This site on a DUF3297 family protein from Comamonas poses a problem of mixed chemistry. Greasy side chains, which prefer to be buried, lie close to acidic and basic ones, which prefer water or an opposite charge. A binder has to accommodate both on a surface assembled from helix, strand and loop.

The target sequence: MTQPTERPALPDHLSIDPRSPHFVAAVFEHDVGIRFNGQERQDVEEYCVSEGWVKVPAGKTLDRKGRPLLMKLKGTVEAYYR

The starting binder, a nanobody: QVQLQESGGGLVQPGGSLRLSCAASGRTEGTINGSWFRQAPGKEREFVATAVVIGGLTFYADSVQGRFTVSRDNAKNTVYLQMNSLKPEDTAVYYCAILILKSDGTLRLYWGQGTQVTVSS

Structure prediction before any mutation:
Amino acid sequence: MTQPTERPALPDHLSIDPRSPHFVAAVFEHDVGIRFNGQERQDVEEYCVSEGWVKVPAGKTLDRKGRPLLMKLKGTVEAYYR
Amino acid sequence: QVQLQESGGGLVQPGGSLRLSCAASGRTEGTINGSWFRQAPGKEREFVATAVVIGGLTFYADSVQGRFTVSRDNAKNTVYLQMNSLKPEDTAVYYCAILILKSDGTLRLYWGQGTQVTVSS
């Protein structure tokens, strides 16, 4: 029996946070890579292609809810399946 | 490759307790979080709880807040869900999920096979 192998289109806005409205589990069931300004990044927690930004941890700093403090970096974003 | 095995499900009376375990094996380096989801027949899979590795933060769906506790044993690569004060509405297949950042930069979510929890009415 053939397993479903259909990959959803990568969304314009995606987050790794399962509580986020931008978390899409079906996307992460495939191997996802992120480029920012043409370079692979391994620390992207959220991106938006149309607005041109990624959010990455700002070192070990935590916000008031105990989550890593995120930096928004403006630039060219490409998400792709590996 | 990562395999997840849930255990601890079963039949329990309302008000009872169960403890679910999710053992991860294989290449688990780079685990970002471990989460529990559940799916009742005819309904969409819904978020239950997550334990974030860095920072140790836990999060819960409103419907389980105060009754369920998620925890993680890093040495055993195991995520737990302690379920207290169980209600018939908690009846579902419970799925463990682990989000991993692989060494090649890939983000990937792995699912377990699920374990049935039935709370008798």

Numbering runs sequentially along each chain, without an antibody numbering scheme. All structures and binding effects here are computed, and none has been measured.

The nanobody meets the target mostly through its CDR3 loop, with help from CDR1, CDR2 and the framework. Each design makes one replacement in the binder and is compared with the current lead, which at first is the starting sequence.

## Design 1: S103E

True or false: S103E would boost the binder's predicted affinity for the target.

Result: False; predicted affinity goes down. The binder's S103, in CDR3, only grazes the target's Q42, and with glutamate there the model finds no convincing binding pose. Extra negative charge may be unwelcome near an acidic stretch of target, but so faint a contact explains little.

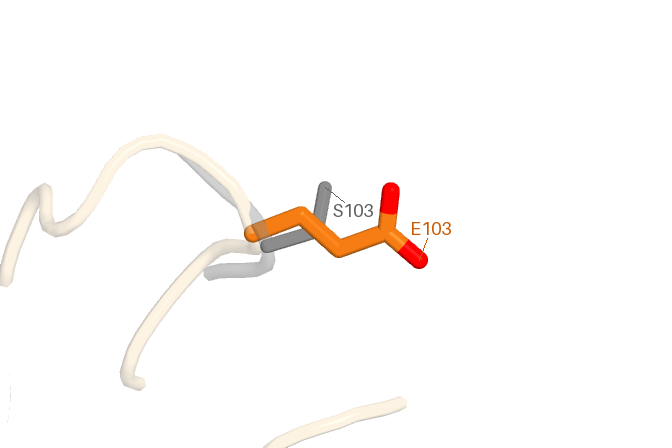
S103E, with the old side chain in gray and the new in orange; target residues, blue in these close-ups, are too distant to appear here. Each close-up shows one of several predicted models, with close polar atoms joined by dashes; only those that persist from model to model count as bonds in the text.

## Design 2: L107F

Does L107F make the modelled binder–target association less stable?

Result: No, association is predicted to become much more stable. The binder's L107, in CDR3, rests against the target's I16 and F28 and makes a main-chain hydrogen bond with its V32. Phenylalanine keeps all of this and also reaches the target's I34, so the larger ring probably fills the hydrophobic patch more completely. The gain comes even though the binder's D104 now sits near the like-charged D31 of the target. This design becomes the current lead.

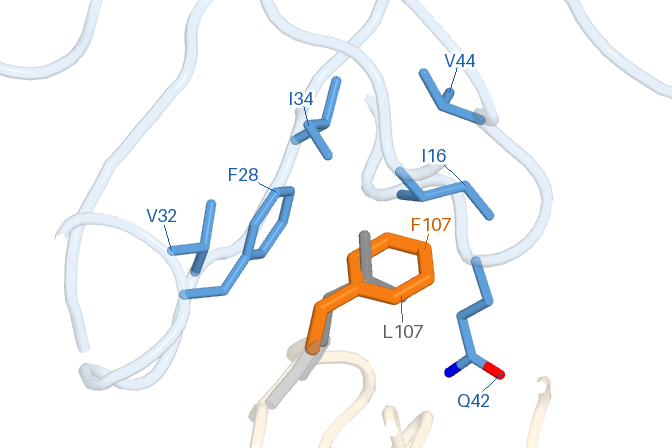
L107F among target residues I16, F28, V32 and I34.

## Design 3: T106D

Might T106D make this nanobody a weaker binder in the model?

Result: Yes, a much weaker one by prediction. The binder's T106 nestles against the target's D31, V32 and R82. Aspartate gives no reliable pose, plausibly because it trades a snug threonine for a negative charge beside the target's D31.

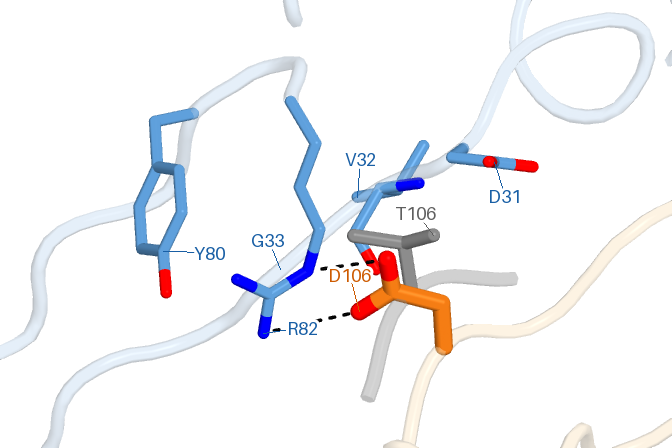
T106D beside target residues D31, V32 and R82.

## Design 4: R108M

True or false: R108M would raise the computed affinity.

Result: False; computed affinity falls steeply. The binder's R108, in CDR3, lies along the target's E29, H30 and D31, hydrogen bonding to the E29 backbone and forming a salt bridge with D31. Methionine is long and flexible but can supply neither polar interaction, which may be why no dependable complex emerges.

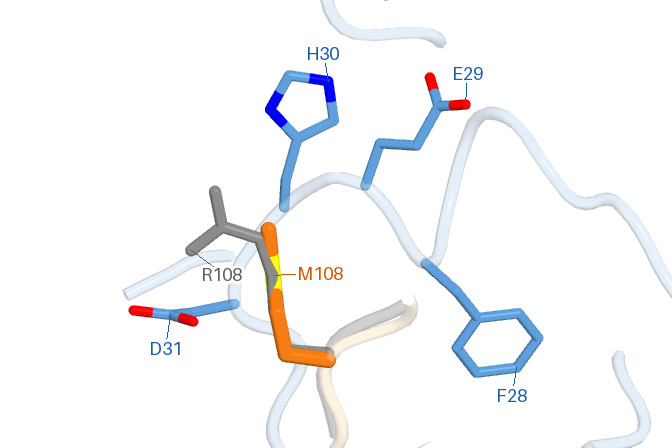
R108M with target residues F28, E29, H30 and D31.

## Design 5: G34S

Does G34S destabilize the predicted complex?

Result: No, the predicted complex becomes more stable. Neither glycine nor serine at this CDR1 position touches the target consistently, so contacts do not explain the gain. Serine allows fewer backbone conformations and might steady the nanobody itself. G34S joins L107F in the current lead.

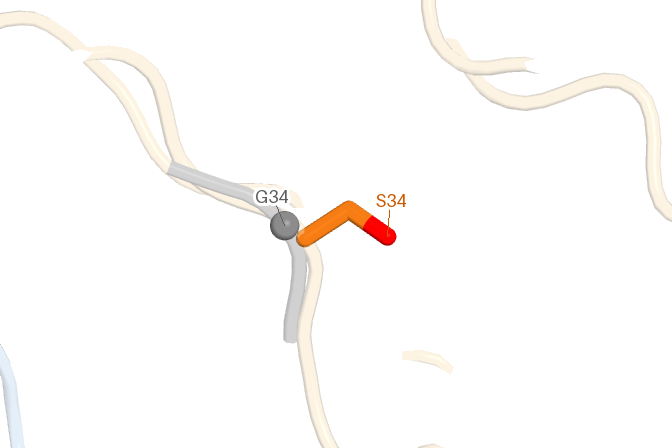
G34S, with no target residue near enough to draw.

## Design 6: K102H

Would you expect K102H to weaken binding?

Result: Yes, modelled binding is far weaker. The binder's K102, in CDR3, leans on the target's D31 and forms a salt bridge with it. Histidine is shorter and mostly uncharged at neutral pH, so it probably cannot sustain that pairing, and the model fails to place the variant convincingly.

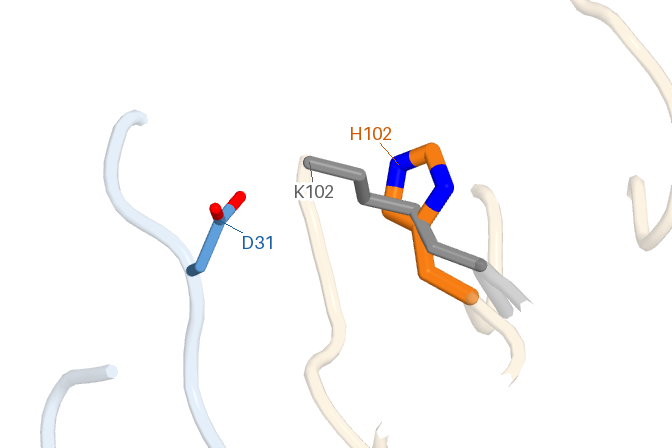
K102H near the target's D31, with the variant laid onto the earlier design's pose.

## Design 7: L57P

True or false: L57P would improve predicted affinity.

Result: False; predicted affinity stays about level. The binder's L57, in CDR2, touches G66 and R67 in a target loop. Proline keeps only the G66 contact, which suggests that leucine's contact with R67 contributes little. The current lead keeps its leucine.

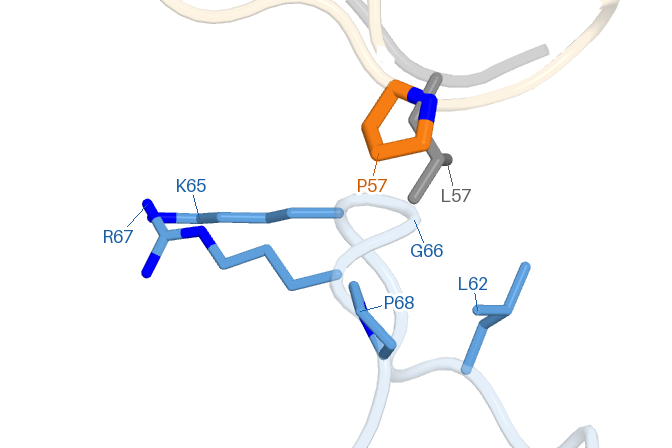
L57P beside the target loop containing K65, G66 and R67.

## Design 8: D104Y

Does D104Y make the computed association less stable?

Result: Yes, the computed association is much less stable. The binder's D104, in CDR3, sits close to the target's acidic D31, but also packs against its R82 and forms a salt bridge there. Tyrosine replaces the repulsion with a hydrogen bond and packing against D31, while keeping only the backbone hydrogen bond to R82.

Nearby, the binder's T106 gains a hydrogen bond to the target's V32 backbone, but its L99, L101 and K102 stop packing against the target's F28, Q42 and D31, respectively. The lost salt bridge and looser loop seem to outweigh the relief of an awkward charge.

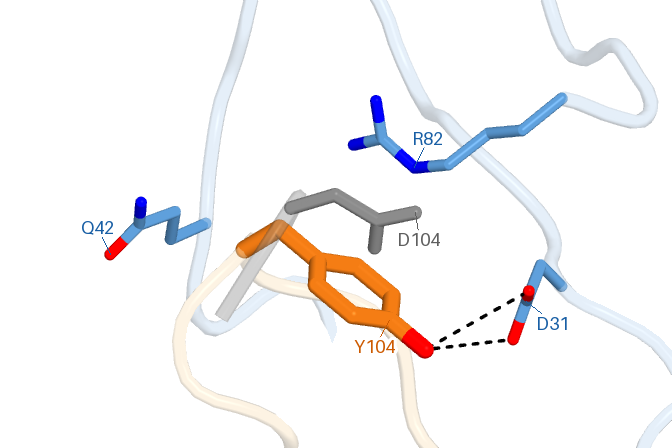
D104Y with target residues D31, Q42 and R82.

## Design 9: R108I

Is the R108I variant predicted to be a weaker binder?

Result: Yes, predicted binding is much weaker, and no credible pose is found. Isoleucine is short, branched and nonpolar, with nothing to offer the target's D31 carboxylate or E29 backbone. As with methionine, losing arginine's polar tip is the likely cause.

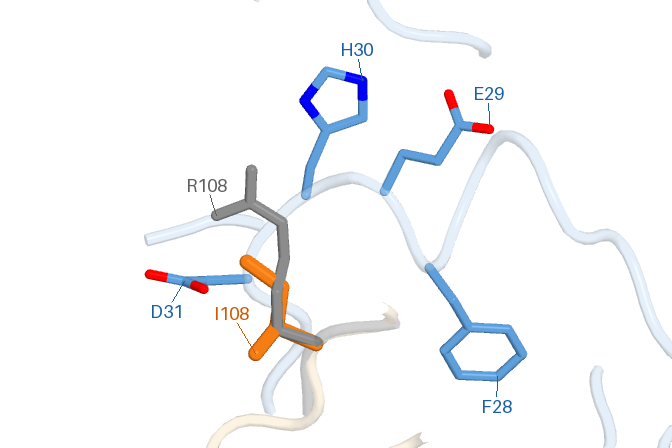
R108I alongside target residues E29, H30 and D31.

## Design 10: L109I

True or false: L109I would boost modelled affinity.

Result: False; modelled affinity drops sharply. The binder's L109, in CDR3, packs against the target's helical A25 and F28 and shares a main-chain hydrogen bond with F28. Isoleucine keeps both interactions with F28 but touches the target's F23 in place of A25. The binder's T50 also loses the target's P18, and its L99 loses F28. The two side chains have the same size, so moving the branch toward the backbone appears enough to disturb the fit.

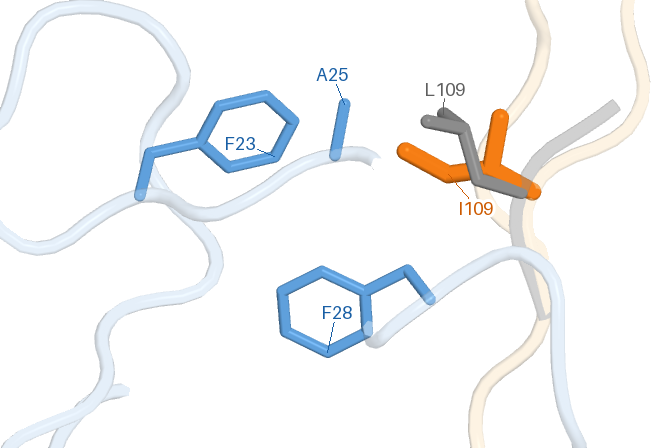
L109I against target residues F23, A25 and F28.

## Design 11: T106S

Does T106S loosen the predicted association?

Result: Yes, the predicted association is far less stable. Serine still touches the target's D31 and hydrogen bonds to its R82, but lacks threonine's packing against V32 and R82. The binder's F107 picks up the target's E45, while its L99, L101 and K102 lose packing on F28, Q42 and D31. Serine and aspartate both lack threonine's methyl group, which may help seat the loop.

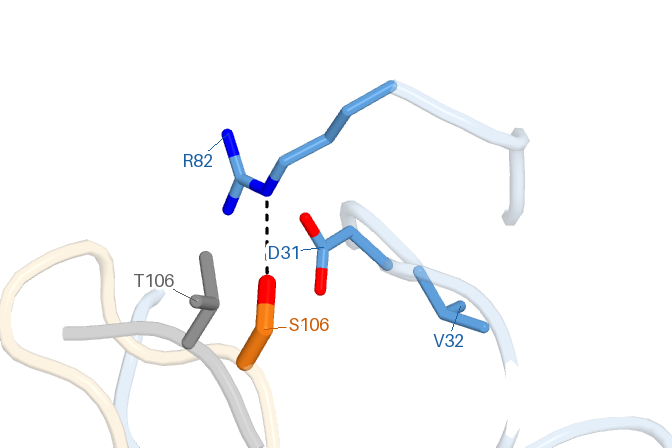
T106S near target residues D31, V32 and R82, with the old binder laid onto the new pose.

## Design 12: L109W

Could L109W make the nanobody a weaker binder in the model?

Result: Yes, a far weaker one by prediction. With tryptophan, the model settles on no trustworthy pose. The space that leucine occupies against the target's A25 and F28 is probably too confined for a rigid double ring.

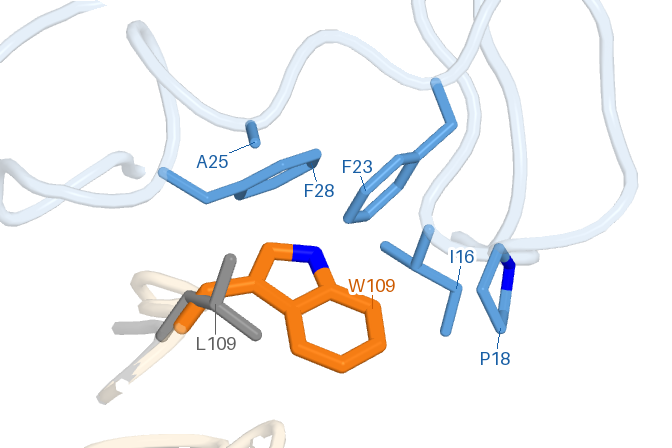
L109W near target residues F23, A25 and F28, with the variant laid onto the earlier design's pose.

## Design 13: L109N

True or false: L109N would increase predicted affinity.

Result: False; predicted affinity goes a long way down. Asparagine retains the packing and main-chain hydrogen bond with the target's F28 but loses A25. The binder's L99 and F107 part from the target's F28 and I34, and its W111 no longer hydrogen bonds to E29. Asparagine branches like leucine but is polar, so taken with isoleucine and tryptophan, it suggests that this spot needs both leucine's shape and its greasiness.

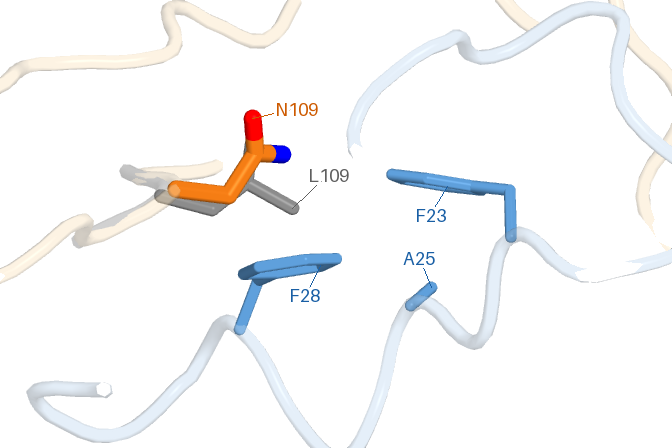
L109N against target residues F23, A25 and F28.

## Design 14: G105T

Does G105T make the modelled complex less stable?

Result: Yes, the modelled complex is much less stable. The binder's G105, in CDR3, just brushes the target's V32 and Q42, whereas threonine presses against its D31 and R82. The binder's T106 gains a hydrogen bond to the target's V32 backbone and its F107 reaches E45, but its T50, L99 and K102 lose packing on P18, F28 and D31. A side chain branched next to the backbone may force this turn out of position.

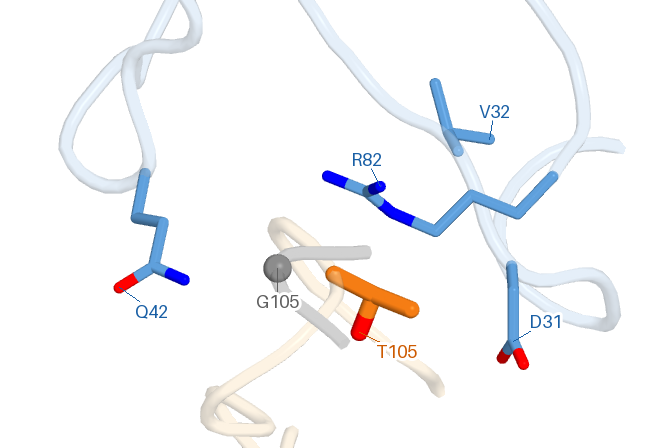
G105T among target residues D31, V32, Q42 and R82.

## Design 15: R108M with S34 present

Would R108M weaken predicted binding now that the current lead carries G34S?

Result: Yes, predicted binding is again far weaker, with no convincing pose. Whatever the binder's S34 contributes, it does not appear to compensate for losing arginine's hold on the target's E29 and D31.

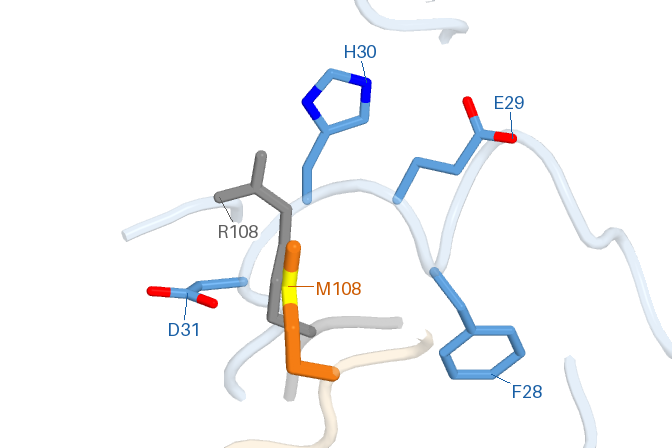
R108M beside target residues F28, E29, H30 and D31.

## Design 16: L57W

True or false: L57W would boost computed affinity.

Result: False; computed affinity barely moves. Tryptophan keeps leucine's contacts with the target's G66 and R67 and extends to its K65. Since proline also makes little difference, this CDR2 position seems to lie on a forgiving rim where extra contact earns little. The current lead is unchanged.

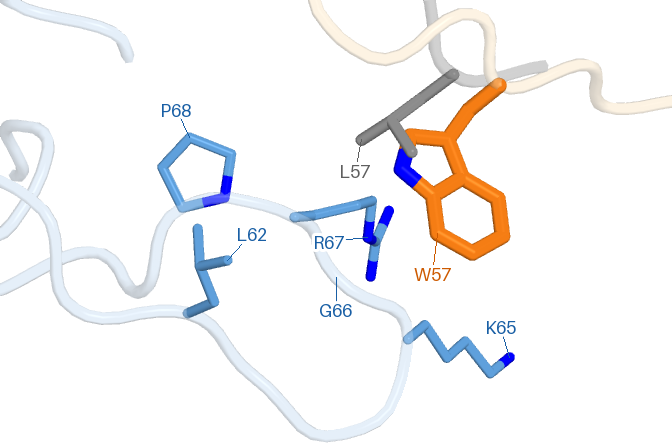
L57W beside target residues K65, G66 and R67.

## Design 17: L101P

Does L101P reduce the predicted stability of the association?

Result: Yes, predicted stability falls a great deal. The binder's L101 packs against the target's Q42, and the proline variant has no reliable pose. Proline shortens the side chain, removes a backbone NH and restricts the chain, so it may distort CDR3 as well as sacrifice that contact.

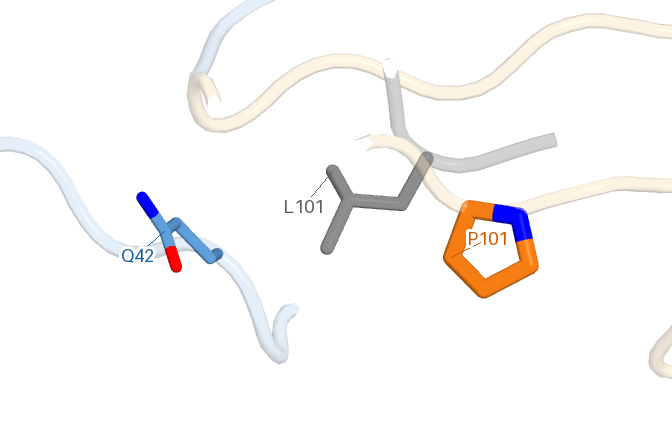
L101P next to the target's Q42.

## Design 18: G105N

Might G105N make this a weaker binder in the model?

Result: Not weaker, just about equivalent by prediction. Where glycine hardly meets the target, asparagine hydrogen bonds to its E40 and Q42 and packs against Q42. Such bonds may simply replace ones made with water. Asparagine also adopts glycine-like turn conformations more readily than threonine does, which could explain their different outcomes. The current lead retains glycine.

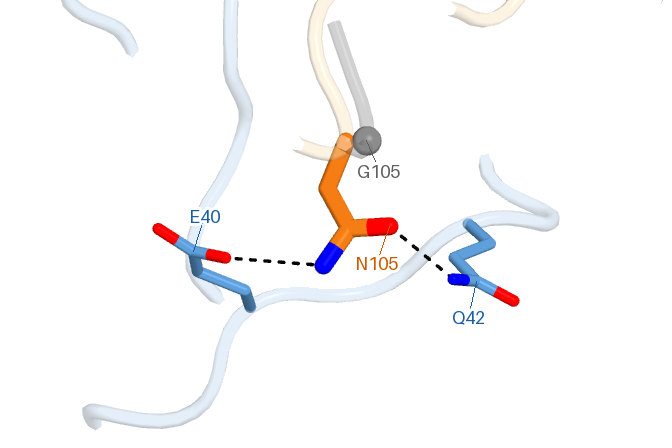
G105N with target residues E40 and Q42.

## Design 19: R108T

True or false: R108T would raise predicted affinity.

Result: False; predicted affinity is far lower. Threonine hydrogen bonds to the target's D31, but arginine's salt bridge, its bond to the E29 backbone and its packing along E29 to D31 all disappear. The binder's K102 also stops packing against D31. Like methionine and isoleucine, threonine seems unable to stand in for a long, positively charged side chain.

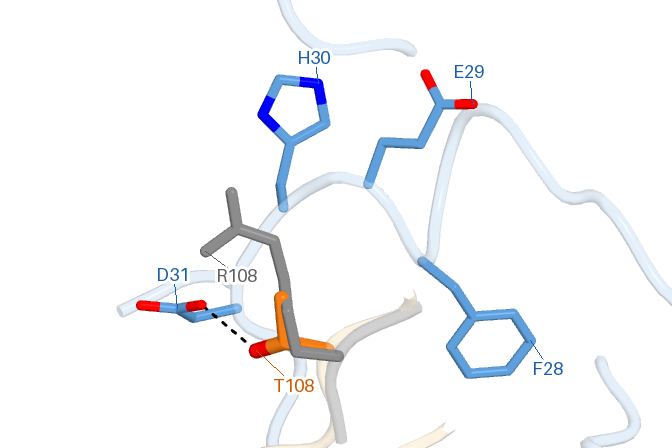
R108T with target residues E29, H30 and D31.

## What this target wants

The best design overall carries L107F and G34S. It is predicted to bind far better than the starting nanobody, and its interface is modelled with confidence.

Its sequence: QVQLQESGGGLVQPGGSLRLSCAASGRTEGTINSSWFRQAPGKEREFVATAVVIGGLTFYADSVQGRFTVSRDNAKNTVYLQMNSLKPEDTAVYYCAILILKSDGTFRLYWGQGTQVTVSS

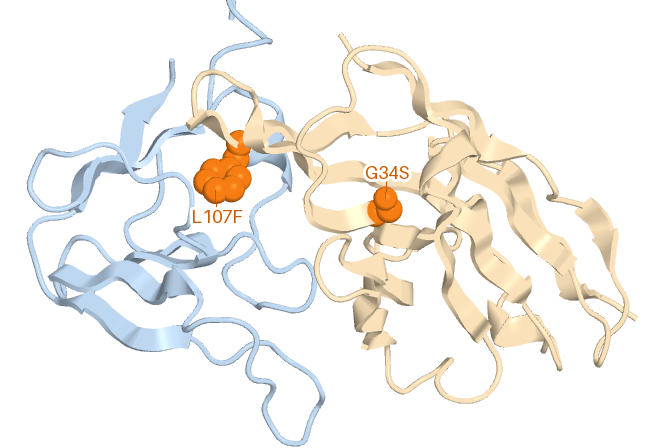
The final complex, with the target in pale blue, the binder in pale orange and the changed side chains as orange spheres.

The predictions favor a CDR3 with closely fitted hydrophobic side chains. Phenylalanine at binder position 107 covers the target's I16, F28 and I34, while leucine at 109 fits A25 and F28. Both also bond main chain to main chain with the target. The binder's L99 completes this patch, and its contact with F28 vanishes in several poorer designs.

Around that core, the predictions favor complementary charges: the binder's K102 and R108 for the target's D31, and its D104 for the target's R82. They also favor threonine at binder position 106, leucine over proline at 101 and, for reasons the contacts do not reveal, serine over glycine at 34.

Binder position 57 tolerates both proline and tryptophan, and 105 accepts asparagine, all without predicted gain. The changes to avoid, on these computations, are removing the salt-bridging charges, introducing acids at 103 or 106, placing threonine at 105, and altering the shape or polarity of L109. Even swaps as mild as leucine to isoleucine or threonine to serine carry a large predicted cost in this loop.